The target was a pilin from Massilia frigida, a subunit of the kind that bacteria assemble into surface filaments. Its binding site ran along the N-terminal helix and took in nearby loops.

Target sequence: VALPAYQDYVAKTKVTAAADEAAGGRTGIDTEVMQSPNLSAAAAMQATKMQAESINCTITTTAATAGVVDLSCTIKGGPASVTGKTVTWSRATSGNWTCKAIGVAAEHTTPSCPP

Starting design, a minibinder of 77 residues: SEELEEVAAALRRKLEQYHAKGKAAEPMLEAVDAEGGDDEDTKALRRYLLRRQQILASMLEYLFERLEEVEEEMENN

The two are predicted to dock like this:
Amino acid sequence: VALPAYQDYVAKTKVTAAADEAAGGRTGIDTEVMQSPNLSAAAAMQATKMQAESINCTITTTAATAGVVDLSCTIKGGPASVTGKTVTWSRATSGNWTCKAIGVAAEHTTPSCPP
Amino acid sequence: SEELEEVAAALRRKLEQYHAKGKAAEPMLEAVDAEGGDDEDTKALRRYLLRRQQILASMLEYLFERLEEVEEEMENN
Repeated sequence: VALPAYQDYVAKTKVTAAADEAAGGRTGIDTEVMQSPNLSAAAAMQATKMQAESINCTITTTAATAGVVDLSCTIKGGPASVTGKTVTWSRATSGNWTCKAIGVAAEHTTPSCPP
Repeated sequence: SEELEEVAAALRRKLEQYHAKGKAAEPMLEAVDAEGGDDEDTKALRRYLLRRQQILASMLEYLFERLEEVEEEMENN
């Protein structure tokens, strides 16, 4: 009982931290796509002002097409339920960002970043 | 051995202590997330609380790995 409970705590913390870390790159992308709505994946990643590798994440982006772009953290470490899974912030043409915790069980997510 | 059993018991106690600290701290972070304020003070508080949760989670991971190693050693003896 205690062992699964702490693993759930760690898993949820890893997912929350992944979403928070990736969220930090959104502003740079917003700024850049307002100037040039089509960016190569490399340019979009550069726009995040983030390092690709952190303690918690491998950060990647897609190319931006008409302002549409995905910004993702692939989770490093943690329980098997979340390690290697992806938390993705997706930008719409409107400029709205939504978050998904891809492949993550609902109990390890938050309402702001559902599976 | 008796020494390994004592180490395992100490690790389990530390795991429980850090887990309890993490669980006790969760409600404030959840409340700050639910409020969703954009002011700098709220954003700074959220980052601080999340960083503390990450540190506690890292300590739990470390202690769990140590406990697994001790338990494997006990199984082999």

The pilin helix offered a largely nonpolar stretch at L3, A5, Y6, Y9 and V10, followed by the small side chains T13, T16 and A17 among the charged K12, K14 and D20. Binder helices 1 and 2 lay against this surface. All structures and outcomes described here were predicted by computation, and none was measured. Each trial made substitutions in the reference, meaning the best binder up to that point, and was compared with it.

## Trial 1: position 61

E was changed to Q at position 61 in helix 2. The glutamate had touched pilin V10, formed a salt bridge with K14 and hydrogen-bonded to the G78 backbone. The substitution was computed to be unfavorable. Glutamine only rested against pilin G78, while binder Q53 and F64 lost their packing with pilin Y9 and Y6, respectively. Removing the charge opposite the lysine probably loosened helix 2.

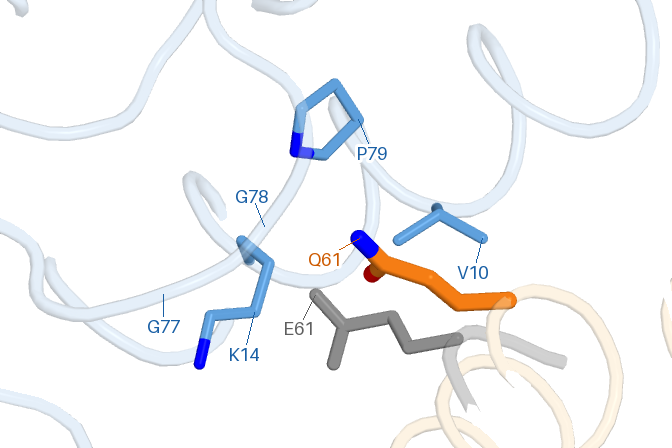
E to Q at position 61, with the old side chain gray, the new one orange and pilin V10, K14 and G78 blue. Each close-up shows one of several predicted models, with close polar atoms joined by dashes; some don't hold up in repeat predictions, and the text doesn't count them.

## Trial 2: position 61

The same glutamate, with its links to pilin V10, K14 and G78, was next changed from E to S. This too was computed to be unfavorable. Serine only grazed pilin V10. Both neutral replacements gave up the salt bridge, suggesting that polarity alone could not stand in for the charge.

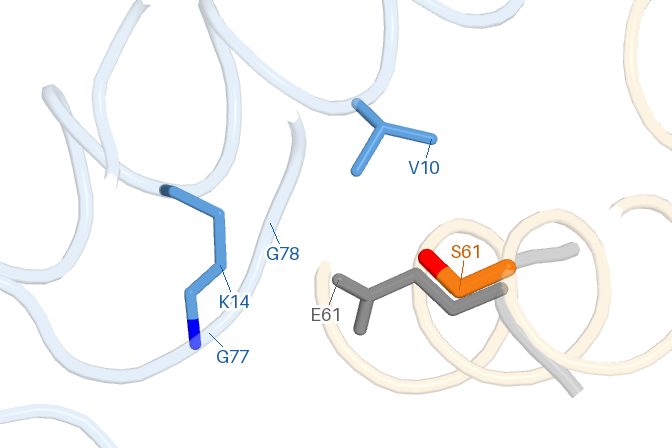
E to S at position 61, with pilin V10, K14 and G78.

## Trial 3: position 50

L to Y at position 50 replaced a helix 2 leucine that lay against pilin T16, A17 and D20. The result was computed to be strongly unfavorable. The binder could no longer be placed reliably, perhaps because the rigid ring was too large for the space between the helices.

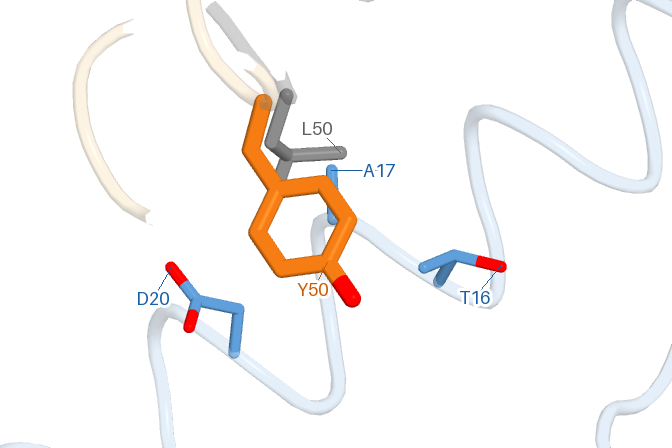
L to Y at position 50, with pilin T16, A17 and D20.

## Trial 4: position 56

In helix 2, L was changed to T at position 56, where leucine had only brushed pilin Y9. The substitution was computed to be favorable and entered the reference. Threonine packed against that tyrosine, and binder Q54 gained contact with pilin T13, although binder F64 lost pilin Y6. The smaller side chain may have let the helix settle closer around the ring.

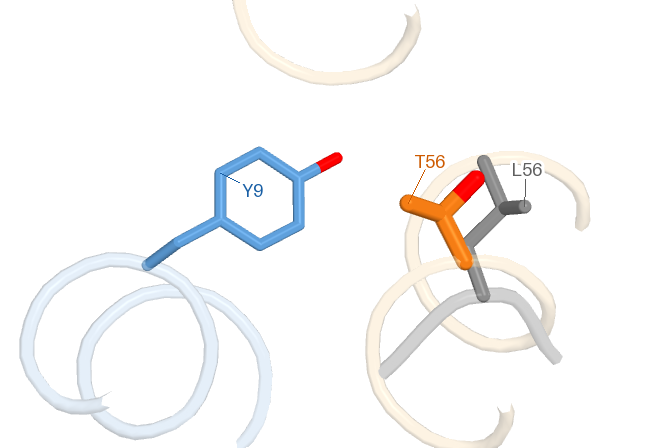
L to T at position 56, with pilin Y9.

## Trial 5: position 54

Q to L at position 54 replaced a helix 2 glutamine in contact with pilin T13 and A17. It was computed to be strongly unfavorable. No dependable binding arrangement emerged, so contacts could not explain the loss. One possibility was that this spot suited an amide able to interact with water while packing.

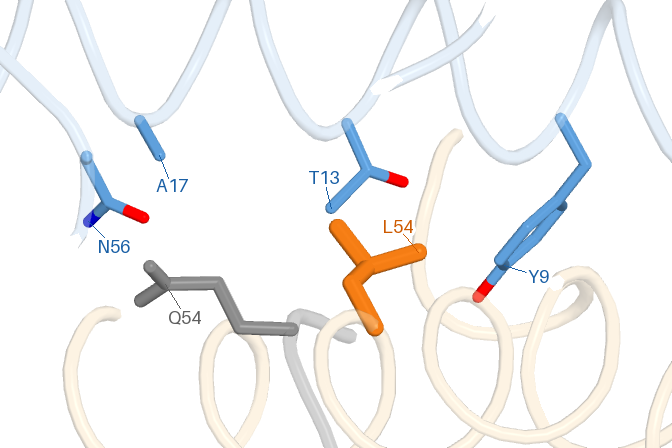
Q to L at position 54, overlaid on the reference pose, with pilin T13, A17 and N56.

## Trial 6: positions 23 and 54

K to M at position 23 in helix 1 was combined with Q to L at position 54. The lysine had lain against pilin Y9, and the glutamine against T13 and A17. The pair was computed to be unfavorable. Methionine scarcely reached pilin Y9, while leucine kept the glutamine's contacts and added pilin N56. The loss was smaller than with the leucine alone, for unclear reasons, but the added contact brought no net benefit.

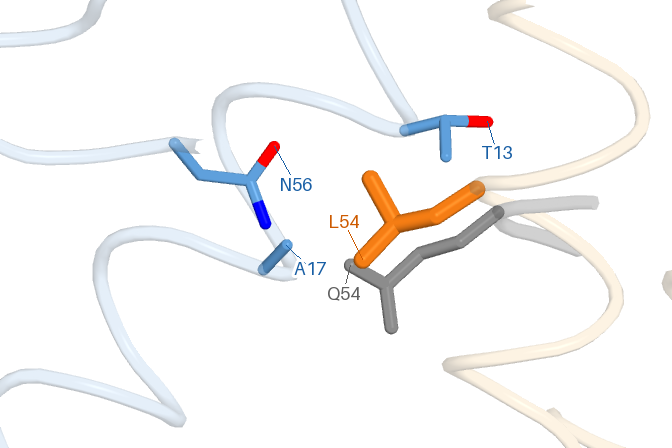
Q to L at position 54, with pilin T13, A17 and N56.

## Trial 7: position 50

L was changed to Q at position 50, where the reference's leucine touched pilin T16 and D20. This was computed to be unfavorable by a wide margin. Glutamine kept only the aspartate contact. The salt bridge from binder R46 to pilin D20 disappeared, as did the packing of binder Q54 with pilin T13. Together with the tyrosine result, this suggested a need for both nonpolar character and moderate size.

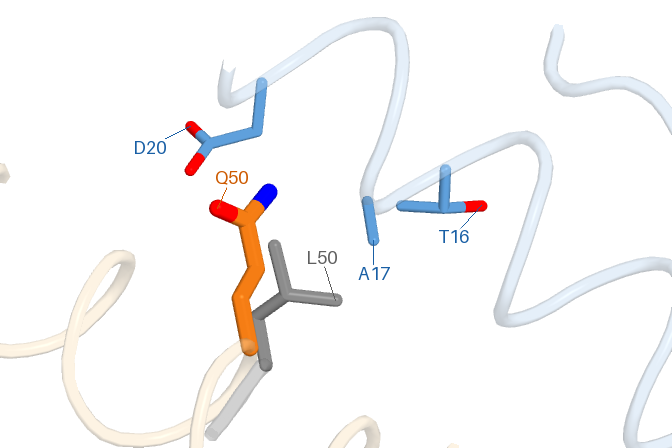
L to Q at position 50, with pilin T16, A17 and D20.

## Trial 8: position 46

R to Q at position 46 replaced the helix 2 arginine that paired with pilin D20. The substitution was computed to be strongly unfavorable, and the binder's placement became uncertain. A shorter, neutral side chain presumably could not supply the same attraction to the aspartate.

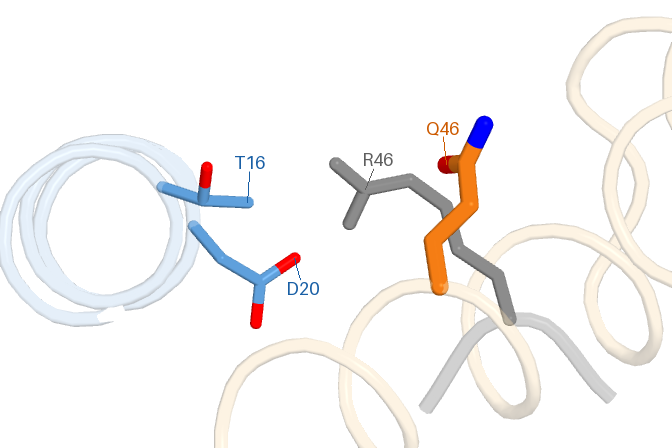
R to Q at position 46, overlaid on the reference pose, with pilin T16 and D20.

## Trial 9: positions 6 and 29

Helix 1 received E to R at position 6 and L to R at position 29. Neither old residue had touched the pilin consistently. Together they were computed to be favorable, and both were carried forward.

Binder R6 still made no steady contact, and R29 only skimmed pilin Y9. Elsewhere, binder H19 gained a hydrogen bond to the pilin A5 backbone, binder E26 traded packing with pilin Y9 for a salt bridge with K12, and binder E30 met pilin P111. Binder R46 lost its bridge to pilin D20, and binder Q54 lost pilin A17. The benefit may have come indirectly from a reseating of helix 1, and neither substitution could be credited alone.

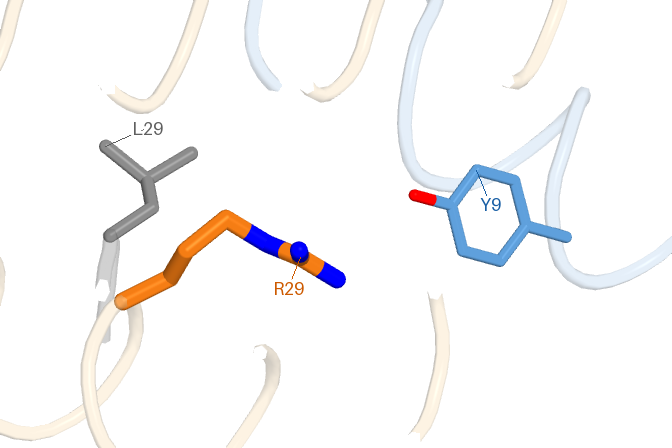
L to R at position 29, with pilin Y9.

## Trial 10: position 26

E to R at position 26 reversed the charge of a helix 1 residue paired with pilin K12. The reversal was computed to be strongly unfavorable. Arginine lay against pilin Y9, with its positive charge near K12. Binder Q54 regained pilin A17, but binder K23, E30 and D33 lost interactions with pilin Y9, P111 and the S112 backbone, respectively. Repulsion from the lysine probably disturbed this stretch of helix.

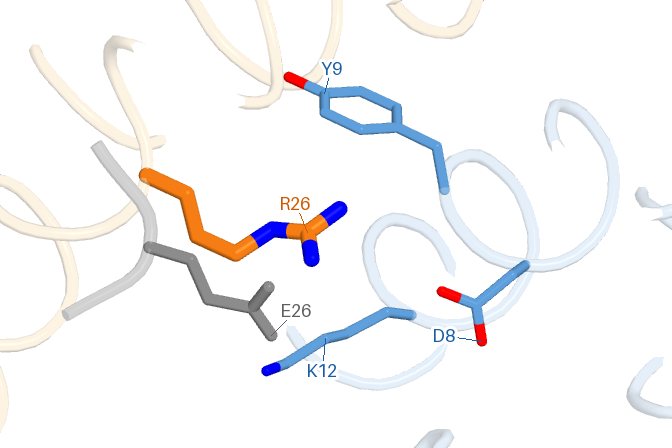
E to R at position 26, with pilin D8, Y9 and K12.

## Trial 11: position 53

Q was changed to M at position 53 in helix 2. Glutamine had nestled against pilin Y9 and T13 and hydrogen-bonded to the threonine. The change was computed to be highly unfavorable. Methionine made only glancing contact with those residues, and the binder shifted, separating its K23 from pilin Y9 and its E30 and A34 from pilin P111. The amide's hydrogen bond likely helped hold the binder in register.

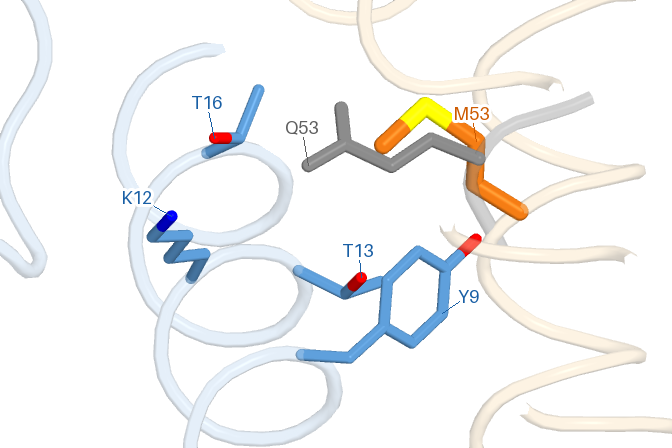
Q to M at position 53, with pilin Y9, K12, T13 and T16.

## Trial 12: position 55

I to A at position 55 shortened a helix 2 residue that had no lasting contact with the pilin. It was computed to be unfavorable. Alanine made none either, so the interface offered no explanation. The isoleucine may have supported the binder's own fold.

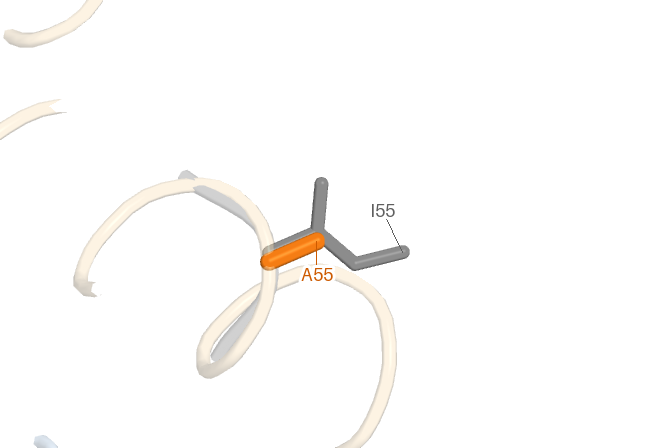
I to A at position 55, with no pilin residue near enough to draw.

## Trial 13: positions 26 and 53

E to R at position 26 was paired with Q to M at position 53. The glutamate had bridged to pilin K12, and the glutamine had engaged pilin Y9 and T13. Like each substitution alone, the combination was computed to be strongly unfavorable. It gave no trustworthy pose, plausibly because charge repulsion now coincided with a missing hydrogen bond.

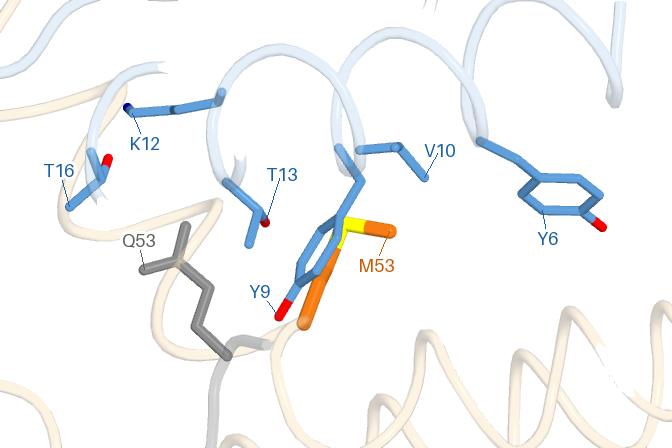
Q to M at position 53, overlaid on the reference pose, with pilin Y9, K12 and T13.

## Trial 14: position 64

F to I at position 64 replaced a helix 2 ring that rested on pilin L3. The outcome was computed to be strongly unfavorable, leaving the binding geometry unresolved. Although hydrophobic, isoleucine is shorter and branches near the backbone, so it may have lacked the necessary reach.

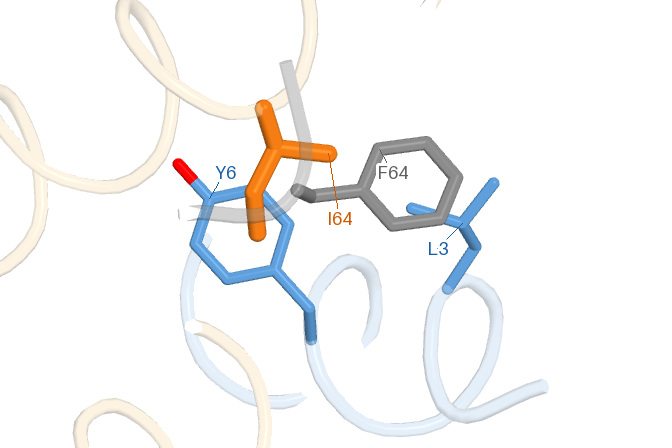
F to I at position 64, with pilin L3 and Y6.

## Trial 15: positions 15 and 50

L to D at position 15 in helix 1 accompanied L to F at position 50. The first leucine had touched pilin Y6, and the second pilin T16, A17 and D20. This pair was computed to be highly unfavorable, and no reliable complex was predicted. A charge beside the tyrosine ring or crowding at position 50 could have been responsible, but the effects were not separated.

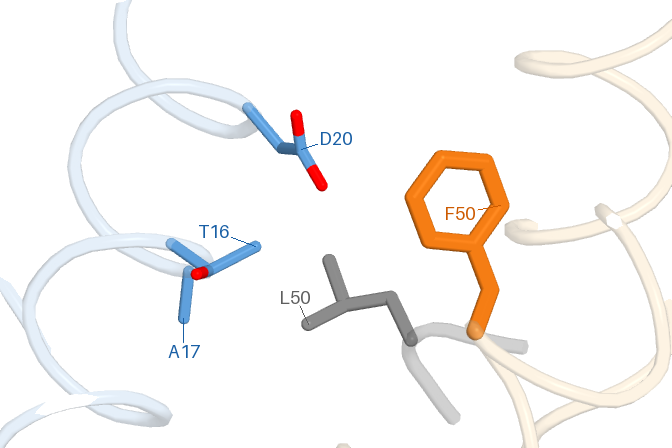
L to F at position 50, with pilin T16, A17 and D20.

## Trial 16: position 26

E was changed to Y at position 26, a salt-bridge partner of pilin K12. The substitution was computed to be strongly unfavorable. Tyrosine packed against pilin Y9 and K12 but offered no negative charge. Since neutral and positive replacements both fared poorly, the ion pair itself appeared to matter.

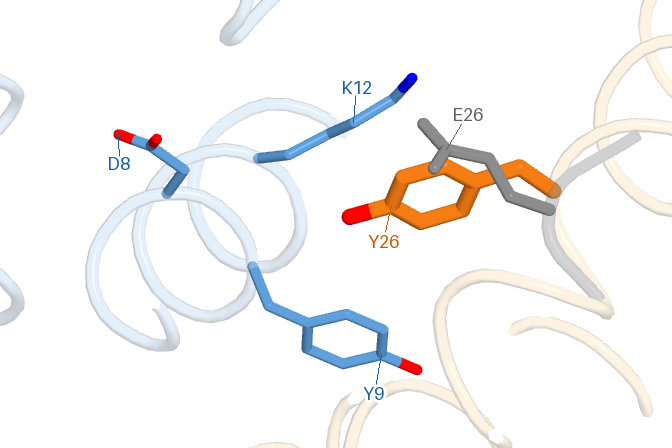
E to Y at position 26, with pilin D8, Y9 and K12.

## Trial 17: position 15

L to F at position 15 enlarged a side chain lying against pilin Y6. It was computed to be unfavorable. Phenylalanine kept that contact, and binder F64 also reached the tyrosine, so the contacts did not account for the result. The ring may simply have fitted less comfortably than leucine.

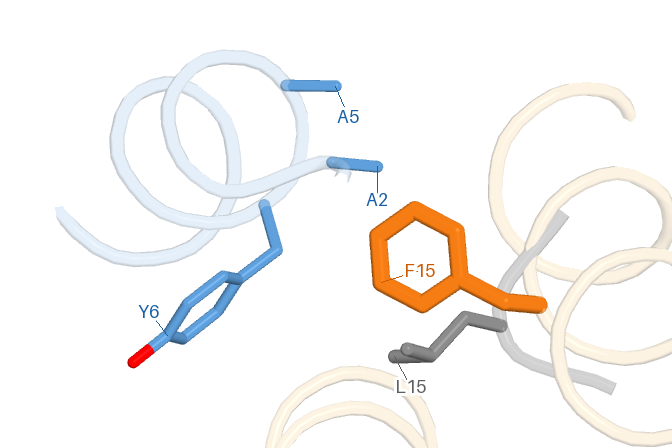
L to F at position 15, with pilin A2, A5 and Y6.

## Trial 18: position 12

R to D at position 12 altered a helix 1 residue in only marginal contact with pilin Y6. The effect was computed to be strongly unfavorable, with no well-defined placement of the binder. So faint a contact hardly explained this. Aspartate's poor helix-forming tendency, or the changed charge balance, may have unsettled the binder.

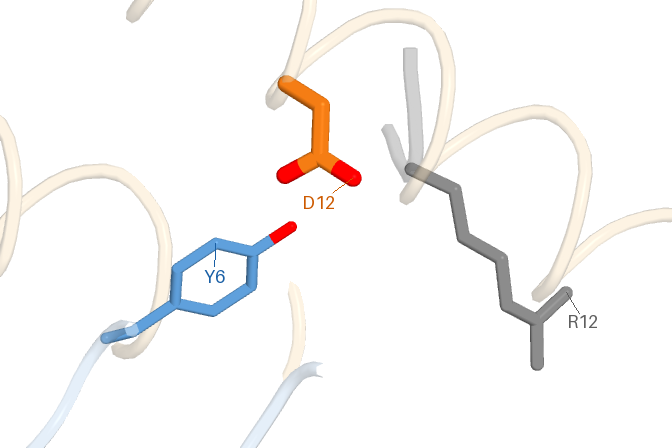
R to D at position 12, overlaid on the reference pose, with pilin Y6.

## Trial 19: position 64

F was changed to M at position 64, where the ring had contacted pilin L3. This was computed to be favorable and was kept. Methionine touched pilin L3, Y6 and Q7. Binder E16 gained a hydrogen bond to pilin Y6, while binder H19 lost its bond to the pilin A5 backbone. A long, flexible chain probably followed this surface better than either a rigid ring or branched isoleucine.

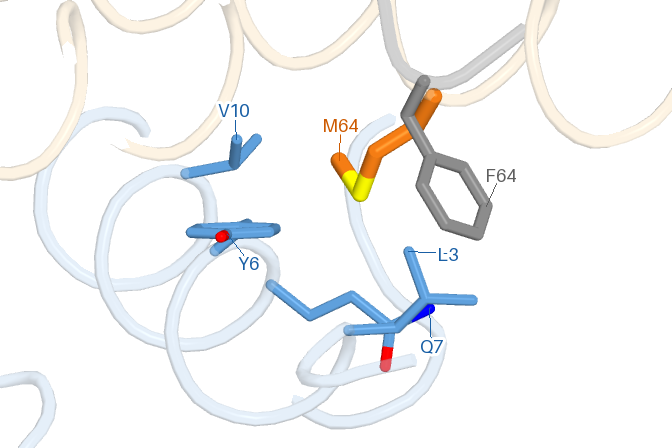
F to M at position 64, with pilin L3, Y6, Q7 and V10.

## The final design

The best design came from trial 19 and carried E to R at position 6, L to R at position 29, L to T at position 56 and F to M at position 64. Relative to the start, this set was computed to be strongly favorable, and the interface was predicted with confidence.

Final sequence: SEELERVAAALRRKLEQYHAKGKAAEPMREAVDAEGGDDEDTKALRRYLLRRQQITASMLEYLMERLEEVEEEMENN

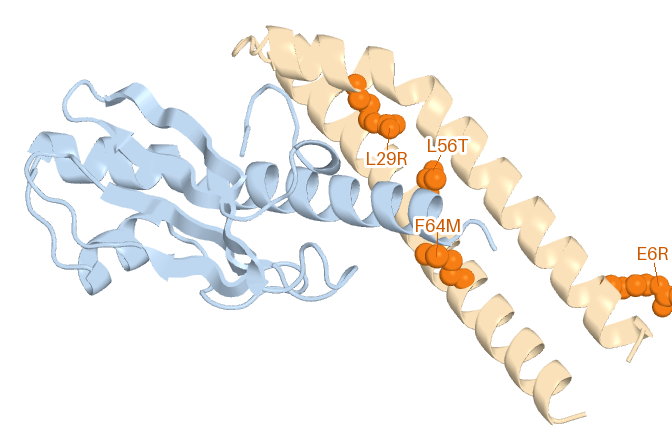
The final complex, with the pilin pale blue, the binder pale orange and side chains that differ from the start as orange spheres.

## What the predictions favored

The predictions favored close packing around the pilin's tyrosines. Binder L15, H19 and M64 met pilin Y6, with binder E16 supplying a hydrogen bond, while binder H19, K23, Q53, T56, A57 and L60 surrounded pilin Y9. Among the side chains tried, leucine was preferred at binder positions 15 and 50, small threonine at 56 and flexible methionine at 64.

The preferred polar residues were glutamate at 26, joining binder E30 opposite pilin K12, and glutamines at 53 and 54 beside pilin T13. Binder E30, D33 and A34 extended the interface to the pilin loop at P111 and S112. Binder R46 and E61 were favored over neutral replacements when tested, although their salt bridges were absent from the final model.

The predictions argued against aromatic or polar replacements at position 50, loss of the negative charge at 26, nonpolar replacements at 53 or 54, and isoleucine at 64. They also favored keeping binder R12 and I55, so little contact with the pilin did not mean that a position was free to change.